Engineer: The target is a HIT domain-containing protein from Pseudomonas, possibly just one domain of it, and the binder is an antibody Fv.

Target: MFALDSRLQQDTLPVGDFPLCRLVLMNDAQYPWFILVPRRDEISELFQLDTDDQQQLWQETTALAEMLKDTFGADKMNVATLGNMVSQLHMHVIVRRCGFHADSDTHSTHIRTV

Starting design: VH: EVQLVESGGGLVQPGGSLRLSCAASGYSNGLFAINWVRQAPGKGLEWVGDILMLFGITNYNQNFKDRFTISRDKSKNTAYLQMNSLRAEDTAVYYCARSGIGGKHFNVLDYWGQGTLVTVSS VL: DIQMTQSPSSLSASVGDRVTITCRASESVYQYGRIFLNWFQQKPGKAPKLLIYSASTLQSGVPSRFSGSGSGTDFTLTISSLQPEDFATYYCHQNRGTPQAFGQGTKVEIK

Structure prediction before any mutation:
Amino acid sequence: MFALDSRLQQDTLPVGDFPLCRLVLMNDAQYPWFILVPRRDEISELFQLDTDDQQQLWQETTALAEMLKDTFGADKMNVATLGNMVSQLHMHVIVRRCGFHADSDTHSTHIRTV
Amino acid sequence: EVQLVESGGGLVQPGGSLRLSCAASGYSNGLFAINWVRQAPGKGLEWVGDILMLFGITNYNQNFKDRFTISRDKSKNTAYLQMNSLRAEDTAVYYCARSGIGGKHFNVLDYWGQGTLVTVSS
Amino acid sequence: DIQMTQSPSSLSASVGDRVTITCRASESVYQYGRIFLNWFQQKPGKAPKLLIYSASTLQSGVPSRFSGSGSGTDFTLTISSLQPEDFATYYCHQNRGTPQAFGQGTKVEIK
């Protein structure tokens, strides 16, 4: 029985379900930050998904990334899975629109918070 | 400014079908849901379902799931409510309402159209 | 499904009166660090208008005489000094669960 990790529940807003993944949005993030969570029990690693689910996860991840890049006019889409704080397998799909300060940034790489 | 305009209401016989449209303007990125809410004459508000405009993901009140289908045309920023096998009890004003998928107004019905009347009668 | 029960179903009041409307959810509407309880005003022939979201946060442009309170399953809308334009039907609404649900409404009438 699939259940979203309690820390993901606390930190995100529900958006909806793709065929495999639950889509959630990071609450109060400085930039659009989506997370896909495969609706499979006791999965913490990519290799624990069967081959069809791995392919489906990738299809949903790349489709989401493309839709978000187009929608936000993003400079970059960051896609990653990181399990440092939450062991449940989840894919981060993050819109990056760098706040470029060309007039101030020849010697620094600071990013504007908005 | 955000505007929602419903259309497609009218008189239909029991057993008939009707498609309602909700055209959204003033909000271009698709990161919102269009909700359908109906109100029978003299009665309260009943949520029918919604669709996330960018993703096409739908949610339904189970009372309507077998007869009603929500869809959208992303290029026209328009949601549709397809109603089949209509009954007299489906007579109502049908509203569309917007909700956001993030921020402080997450899932809050903050903008409403003016409604379109559907009358199901012999 | 989360059922919403509103009380009273109607009331009569005079301009200047303090009006209180209650709403009870069949289960908690708290999730994701938020309270998914909202209040709407509807005048005859018009669409509902959002007054309060997240139980107690006043929507932009809504007069400060409106306030909301409550937690868990029990919520209250208060109009501190009723004005002529406040005669309407008021609905509570939960947006935590699917289906979303409204209370049956409270009609506020001039006495």

How does this design sit?

Analyst: All structures and binding outcomes here are computed, and none is measured. Numbering runs sequentially along each chain, without an antibody numbering scheme.

In CDR-H2, VH Phe55 lies among target Val15, Leu23, Phe34, Leu64, Met67 and Leu68, a hydrophobic patch where strands meet a helix. VH Leu52 touches target Val15, VH Leu54 meets Thr71, and VH Ile57 covers Gly16 and Asp17. From CDR-H1, VH Leu31 reaches target Phe72. In CDR-H3, VH Ile101 contacts target Phe34, and VH Phe106 rests on Leu13 and Pro14. From CDR-L1, VL Tyr32 touches target Gln9 and Pro14, and VL Arg34 lies against Leu13.

Engineer: With that as the template, what does VH p.Phe55Trp do to the ring in the hydrophobic patch?

Analyst: The variant is predicted to bind worse, so the template stays. It has no reliable pose to inspect, but the larger indole may fit poorly between the target's strands and helix.

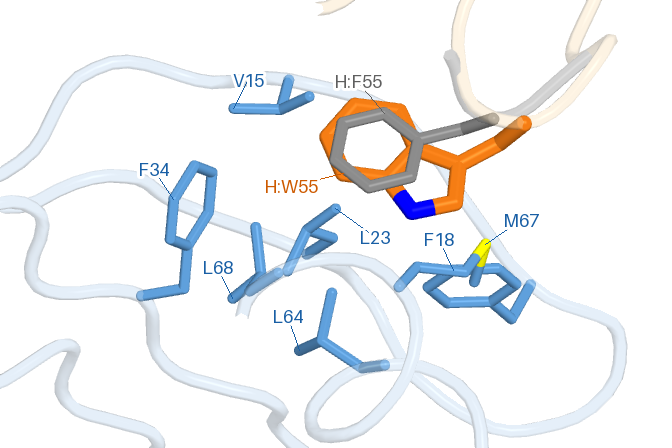
VH p.Phe55Trp is overlaid on the template's pose near target Val15, Leu23, Phe34 and Met67, with the old side chain gray, the new one orange and target residues blue. Here and below, any dashes link polar atoms that lie close in one sampled model; only those that persist from model to model count as bonds in the text.

Engineer: What about VH p.Ile101Leu with VH p.Phe106Ala? The isoleucine touches target Phe34, and the phenylalanine covers Leu13 and Pro14.

Analyst: Computed binding goes down, and neither is kept. The pose is uncertain. Alanine gives up a whole ring against the target strand, a plausible cost, though the leucine could also contribute.

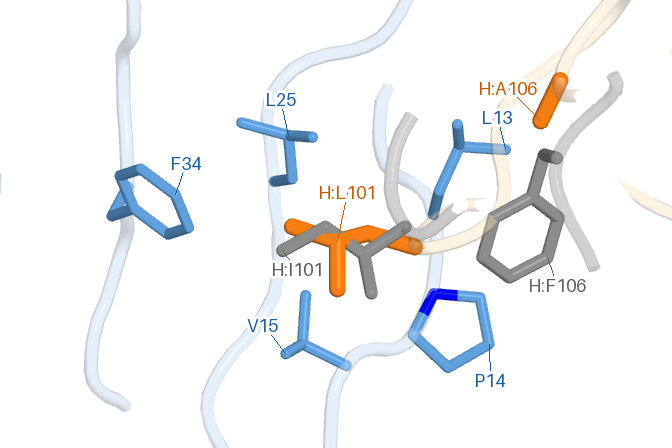
VH p.Ile101Leu and p.Phe106Ala are laid onto the template's pose beside target Leu13, Pro14 and Phe34.

Engineer: The next step combines VH p.Leu54Thr, VH p.Phe55Leu and VL p.Arg34Leu. The old residues meet target Thr71, the hydrophobic patch and Leu13, respectively.

Analyst: This scores below the template and is dropped. No dependable placement emerges. Smaller side chains might leave the patch underfilled, but the three effects cannot be separated.

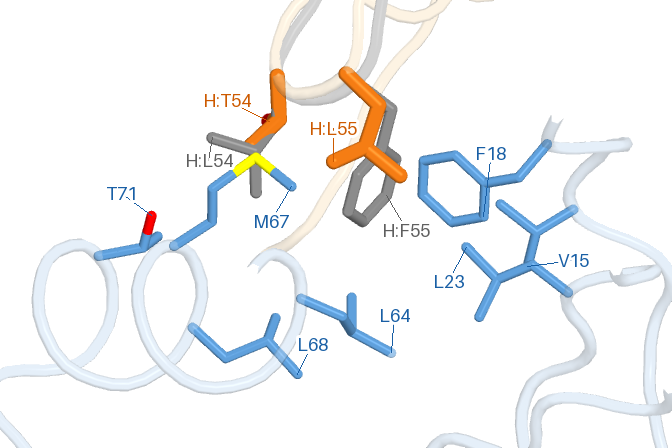
VH p.Phe55Leu and p.Leu54Thr are superimposed on the template's pose near target Leu23, Leu64, Met67 and Thr71.

Engineer: And VH p.Leu54Phe alone, replacing the leucine against target Thr71?

Analyst: It is expected to be a weaker binder, so leucine stays. The new contacts are unresolved. A broad, rigid ring may be hard to accommodate beside this helix.

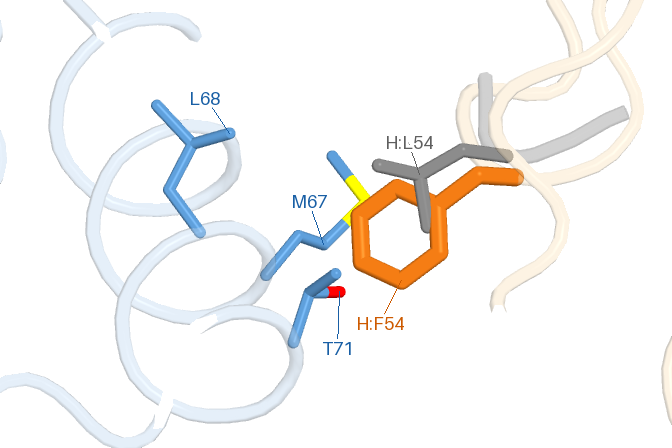
VH p.Leu54Phe appears with target Met67, Leu68 and Thr71.

Engineer: Take VH p.Ile101Val, VL p.Tyr32Trp and VL p.Arg34Gln together. Isoleucine contacts target Phe34, tyrosine Gln9 and Pro14, and arginine Leu13.

Analyst: The combination is predicted to bind worse and is set aside. It trims a hydrophobic side chain, enlarges a ring and removes a charge. Without a trustworthy pose, I cannot say which matters.

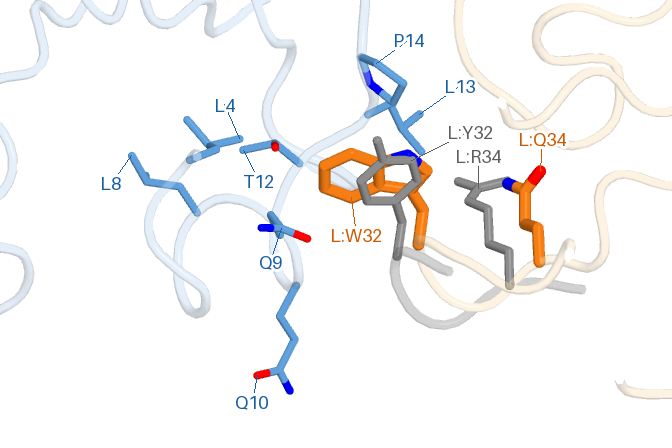
VL p.Tyr32Trp and p.Arg34Gln are shown near target Gln9, Leu13 and Pro14.

Engineer: How does VH p.Leu54Lys fare, again at the contact with target Thr71?

Analyst: Computed binding goes up, and this becomes the template. The lysine only grazes target Met67 and Thr71, and the pose moves. VH Leu31 gains target Phe34 and Thr71, and VH Ile101 gains Val15. Meanwhile VH Leu52 loses target Val15, and VH Phe55 loses Val15 and Phe34. A flexible side chain may let the loops settle differently, so the benefit could lie in that repositioning more than in lysine's own contacts.

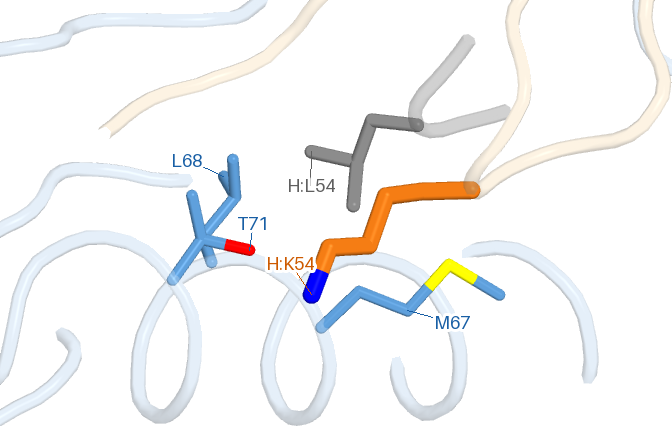
VH p.Leu54Lys is shown beside target Met67, Leu68 and Thr71.

Engineer: Now VH p.Gly102Tyr with VL p.Arg34Met. The glycine just brushes target Leu25, while the arginine lies on Leu13 and hydrogen-bonds to Asn27.

Analyst: That scores far below the template, and both are discarded. The model cannot place it with confidence. Methionine cannot reproduce arginine's hydrogen bond, and tyrosine may crowd or stiffen CDR-H3. Either could account for the drop.

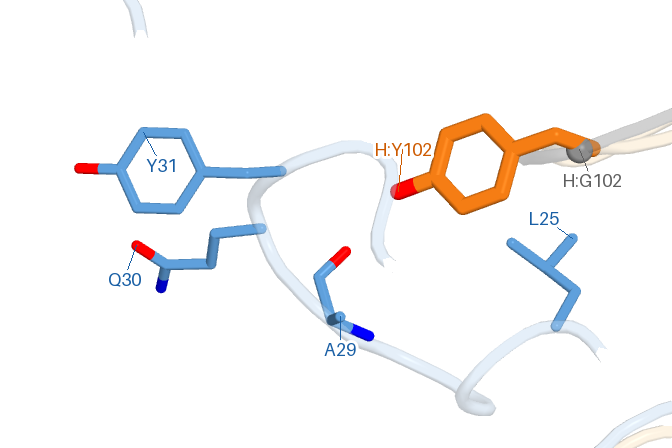
VH p.Gly102Tyr is overlaid on the template's pose near target Leu25, Ala29, Gln30 and Tyr31.

Engineer: What happens with VL p.Gln31Glu and VL p.Gly33Asn? Neither old residue has a consistent target contact.

Analyst: The pair is predicted to bind better, and both enter the template. VL Glu31 lightly touches target Gln9, and VL Asn33 rests against Gln10. As the pose shifts, VL Tyr32 gains target Leu4 and Gln9 but gives up Asn27, including a backbone hydrogen bond. VH Leu52 recovers target Val15, while VH Phe106 leaves Leu25. Polar side chains may suit these glutamines, although neither substitution can be credited alone.

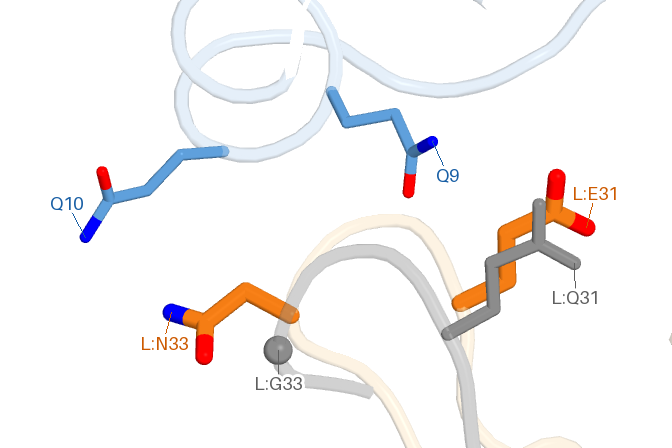
VL p.Gln31Glu and p.Gly33Asn appear by target Gln9 and Gln10, with the old binder laid onto the new pose.

Engineer: Consider VH p.Phe55Ile with VL p.Phe36Tyr. Here VH Phe55 contacts target Val15, Leu23, Phe34, Leu64 and Met67, and VL Phe36 sits on Pro14.

Analyst: This is expected to be a much weaker binder, so the template is unchanged. There is no reliable pose. Branched isoleucine probably cannot fill the space of a flat ring, and the tyrosine hydroxyl could carry its own cost.

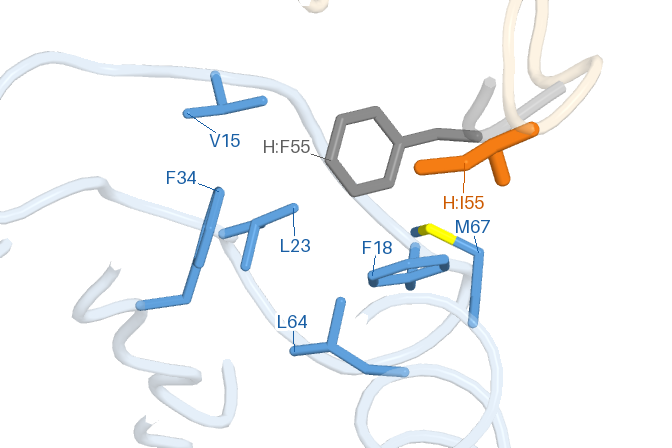
VH p.Phe55Ile is laid onto the template's pose among target Val15, Leu23, Phe34, Leu64 and Met67.

Engineer: Then come VH p.Ser28Thr, p.Lys54Leu and p.Phe106His. The serine has no stable contact, the lysine now lies on target Met67, and the phenylalanine covers Leu13 and Pro14.

Analyst: Computed binding goes up sharply, and all three are carried forward. VH His106 keeps target Leu13 and Pro14 and adds a hydrogen bond to the Pro14 backbone, as does neighboring VH Asn107. VH Leu54 returns to target Thr71, which VH Asn29 also reaches, while VH Thr28 makes no lasting contact.

Histidine offers both a flat ring and a donor for the strand's carbonyl, an appealing explanation that this step does not isolate. Lysine's earlier advantage may have depended on its surroundings, or the other substitutions may outweigh its loss.

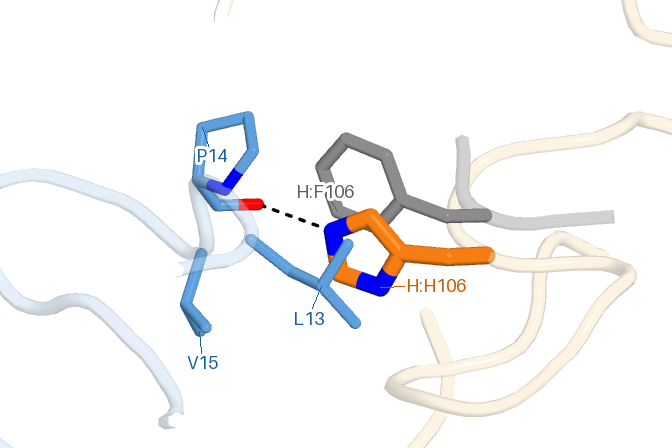
VH p.Phe106His is shown against target Leu13, Pro14 and Val15.

Engineer: What about VL p.Phe36Trp alone, where the phenyl ring rests on target Pro14?

Analyst: It scores above the template and replaces it. Tryptophan keeps the same partner, target Pro14. Proline rings pack well against aromatic faces, and the indole probably offers a broader one. Tyrosine here came with a VH Phe55 substitution, so that step says little about this preference.

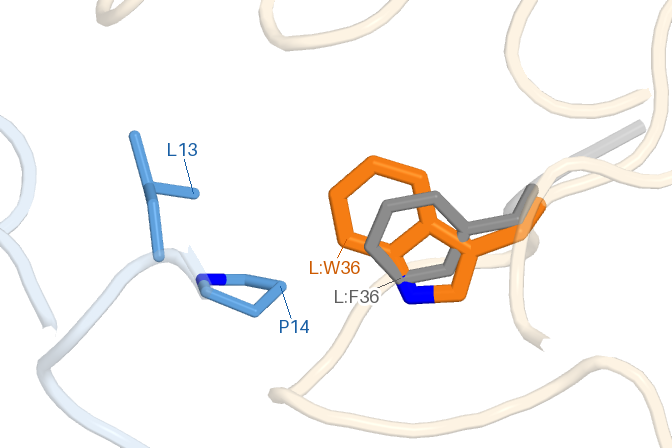
VL p.Phe36Trp is shown next to target Leu13 and Pro14.

Engineer: And VH p.Gly30Pro? That CDR-H1 glycine has no persistent contact with the target.

Analyst: Computed binding is essentially unchanged, and the template keeps glycine. The proline touches target Thr71 and Phe72, and VH Leu31 gains Phe34, but VH Asn29 loses Thr71. The loop may simply be trading one arrangement for a comparable one.

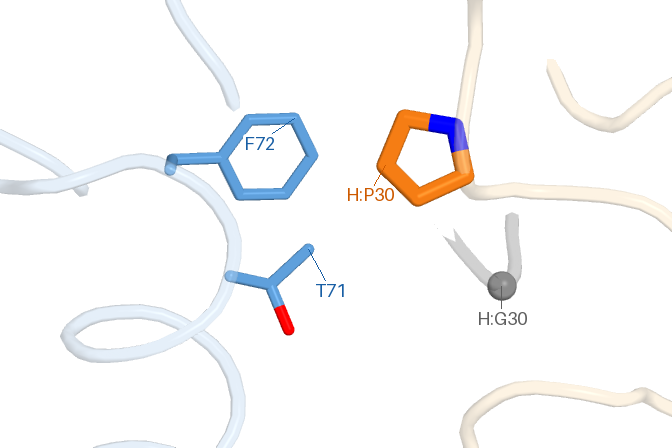
VH p.Gly30Pro appears beside target Thr71 and Phe72.

Engineer: Suppose we pair VH p.Phe55Tyr with VH p.Ile57Trp. The phenylalanine now touches target Val15, Phe18, Leu23, Phe34, Leu64, Met67 and Leu68, and the isoleucine spans Gly16, Asp17 and Phe18.

Analyst: The pair is predicted to bind far worse and is not retained. VH Tyr55 keeps only target Phe18, Leu64 and Met67. VH Trp57 holds the isoleucine's partners and adds target Leu23, but VH Leu52 loses Val15 and VH Leu54 loses Thr71. A hydroxyl in a nonpolar patch, extra bulk beside it, or both may unseat CDR-H2.

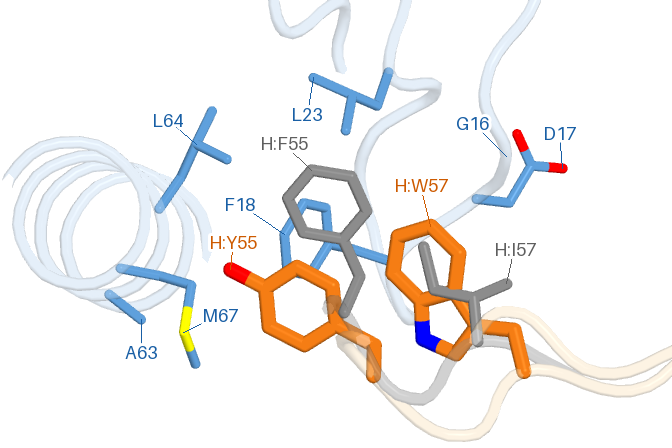
VH p.Phe55Tyr and p.Ile57Trp are shown with target Gly16, Asp17, Phe18, Leu23, Leu64 and Met67.

Engineer: How about VH p.Phe55Trp with VL p.Tyr32His? The phenylalanine fills that same patch, and the tyrosine contacts target Leu4, Gln9, Leu13 and Pro14.

Analyst: Computed binding goes down steeply, so neither stays. VH Trp55 misses target Phe34 and Leu68, while VH Leu54 loses Thr71 and VH Ile57 loses Gly16. VL His32 keeps target Gln9 and Pro14 and hydrogen-bonds to the Gln9 and Thr12 backbones and the Thr12 side chain, but loses Leu4 and Leu13. The new bonds apparently do not repay the lost packing. Tryptophan's earlier result fits this reading, though histidine's share is unknown.

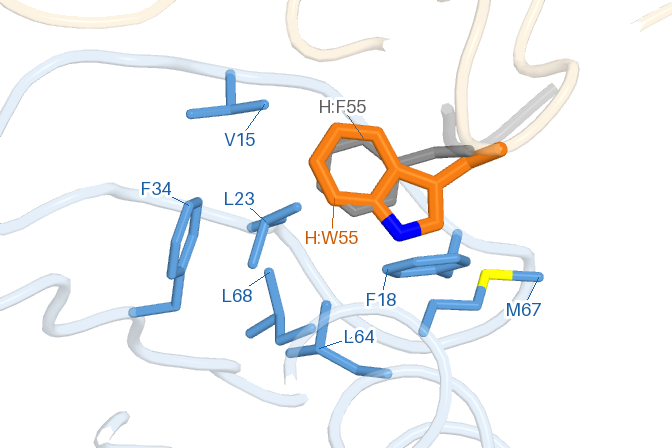
VH p.Phe55Trp is shown among target Val15, Phe18, Leu23, Phe34, Leu64, Met67 and Leu68.

Engineer: What does VH p.Ile57Gln do alone, replacing the isoleucine over target Gly16, Asp17 and Phe18?

Analyst: It is expected to be a far weaker binder, and isoleucine stays. Glutamine hydrogen-bonds to the target Asp17 backbone but loses the packing, and VH Phe55 loses target Val15 and Leu68. Isoleucine probably both covers this edge of the patch and helps seat the neighboring ring.

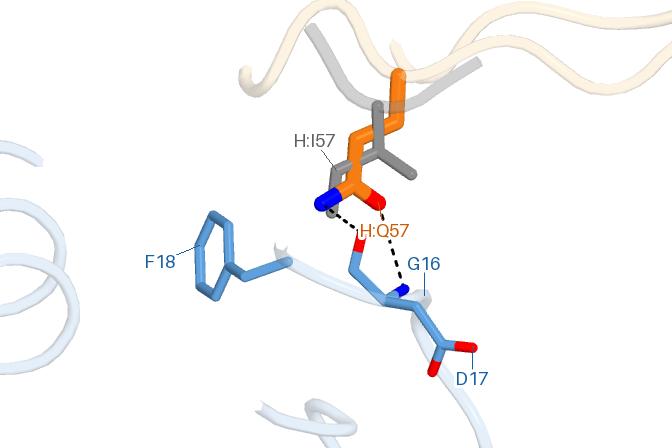
VH p.Ile57Gln is shown beside target Gly16, Asp17 and Phe18.

Engineer: Which design comes out best overall?

Analyst: It is the template carrying VH p.Ser28Thr and p.Phe106His with VL p.Gln31Glu, p.Gly33Asn and p.Phe36Trp, and with VH position 54 back at leucine. It is predicted to bind far better than the start, with a confidently modelled interface.

Final design: VH: EVQLVESGGGLVQPGGSLRLSCAASGYTNGLFAINWVRQAPGKGLEWVGDILMLFGITNYNQNFKDRFTISRDKSKNTAYLQMNSLRAEDTAVYYCARSGIGGKHHNVLDYWGQGTLVTVSS VL: DIQMTQSPSSLSASVGDRVTITCRASESVYEYNRIWLNWFQQKPGKAPKLLIYSASTLQSGVPSRFSGSGSGTDFTLTISSLQPEDFATYYCHQNRGTPQAFGQGTKVEIK

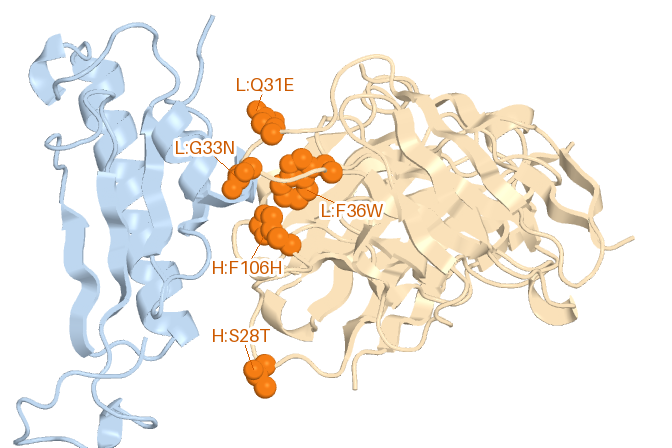
The whole final complex shows the target in pale blue, the binder in pale orange and the side chains that differ from the start as orange spheres.

Engineer: So what does this target want from a binder?

Analyst: The predictions favor phenylalanine at VH 55, in the hydrophobic patch between the target's strands and helix. Around it sit aliphatic side chains: VH Ile57 over target Gly16 to Phe18, VH Leu52 and Ile101 on Val15, VH Leu54 on Thr71 and VH Leu31 on Phe72.

At target Leu13 and Pro14, they favor rings: VL Trp36 on the proline, VL Tyr32 extending to Leu4 and Gln9, and VH His106 adding a backbone hydrogen bond. VL Arg34 links target Leu13 and Asn27. The support for tryptophan is direct, whereas those other positions change only in combinations, as do the polar VL Glu31 and Asn33.

The predictions argue against replacing VH Phe55, since every variant that does so scores below its template, and against phenylalanine at VH 54 or glutamine at VH 57. On this surface, they favor hydrogen bonds that add to hydrophobic packing over those that come at its expense.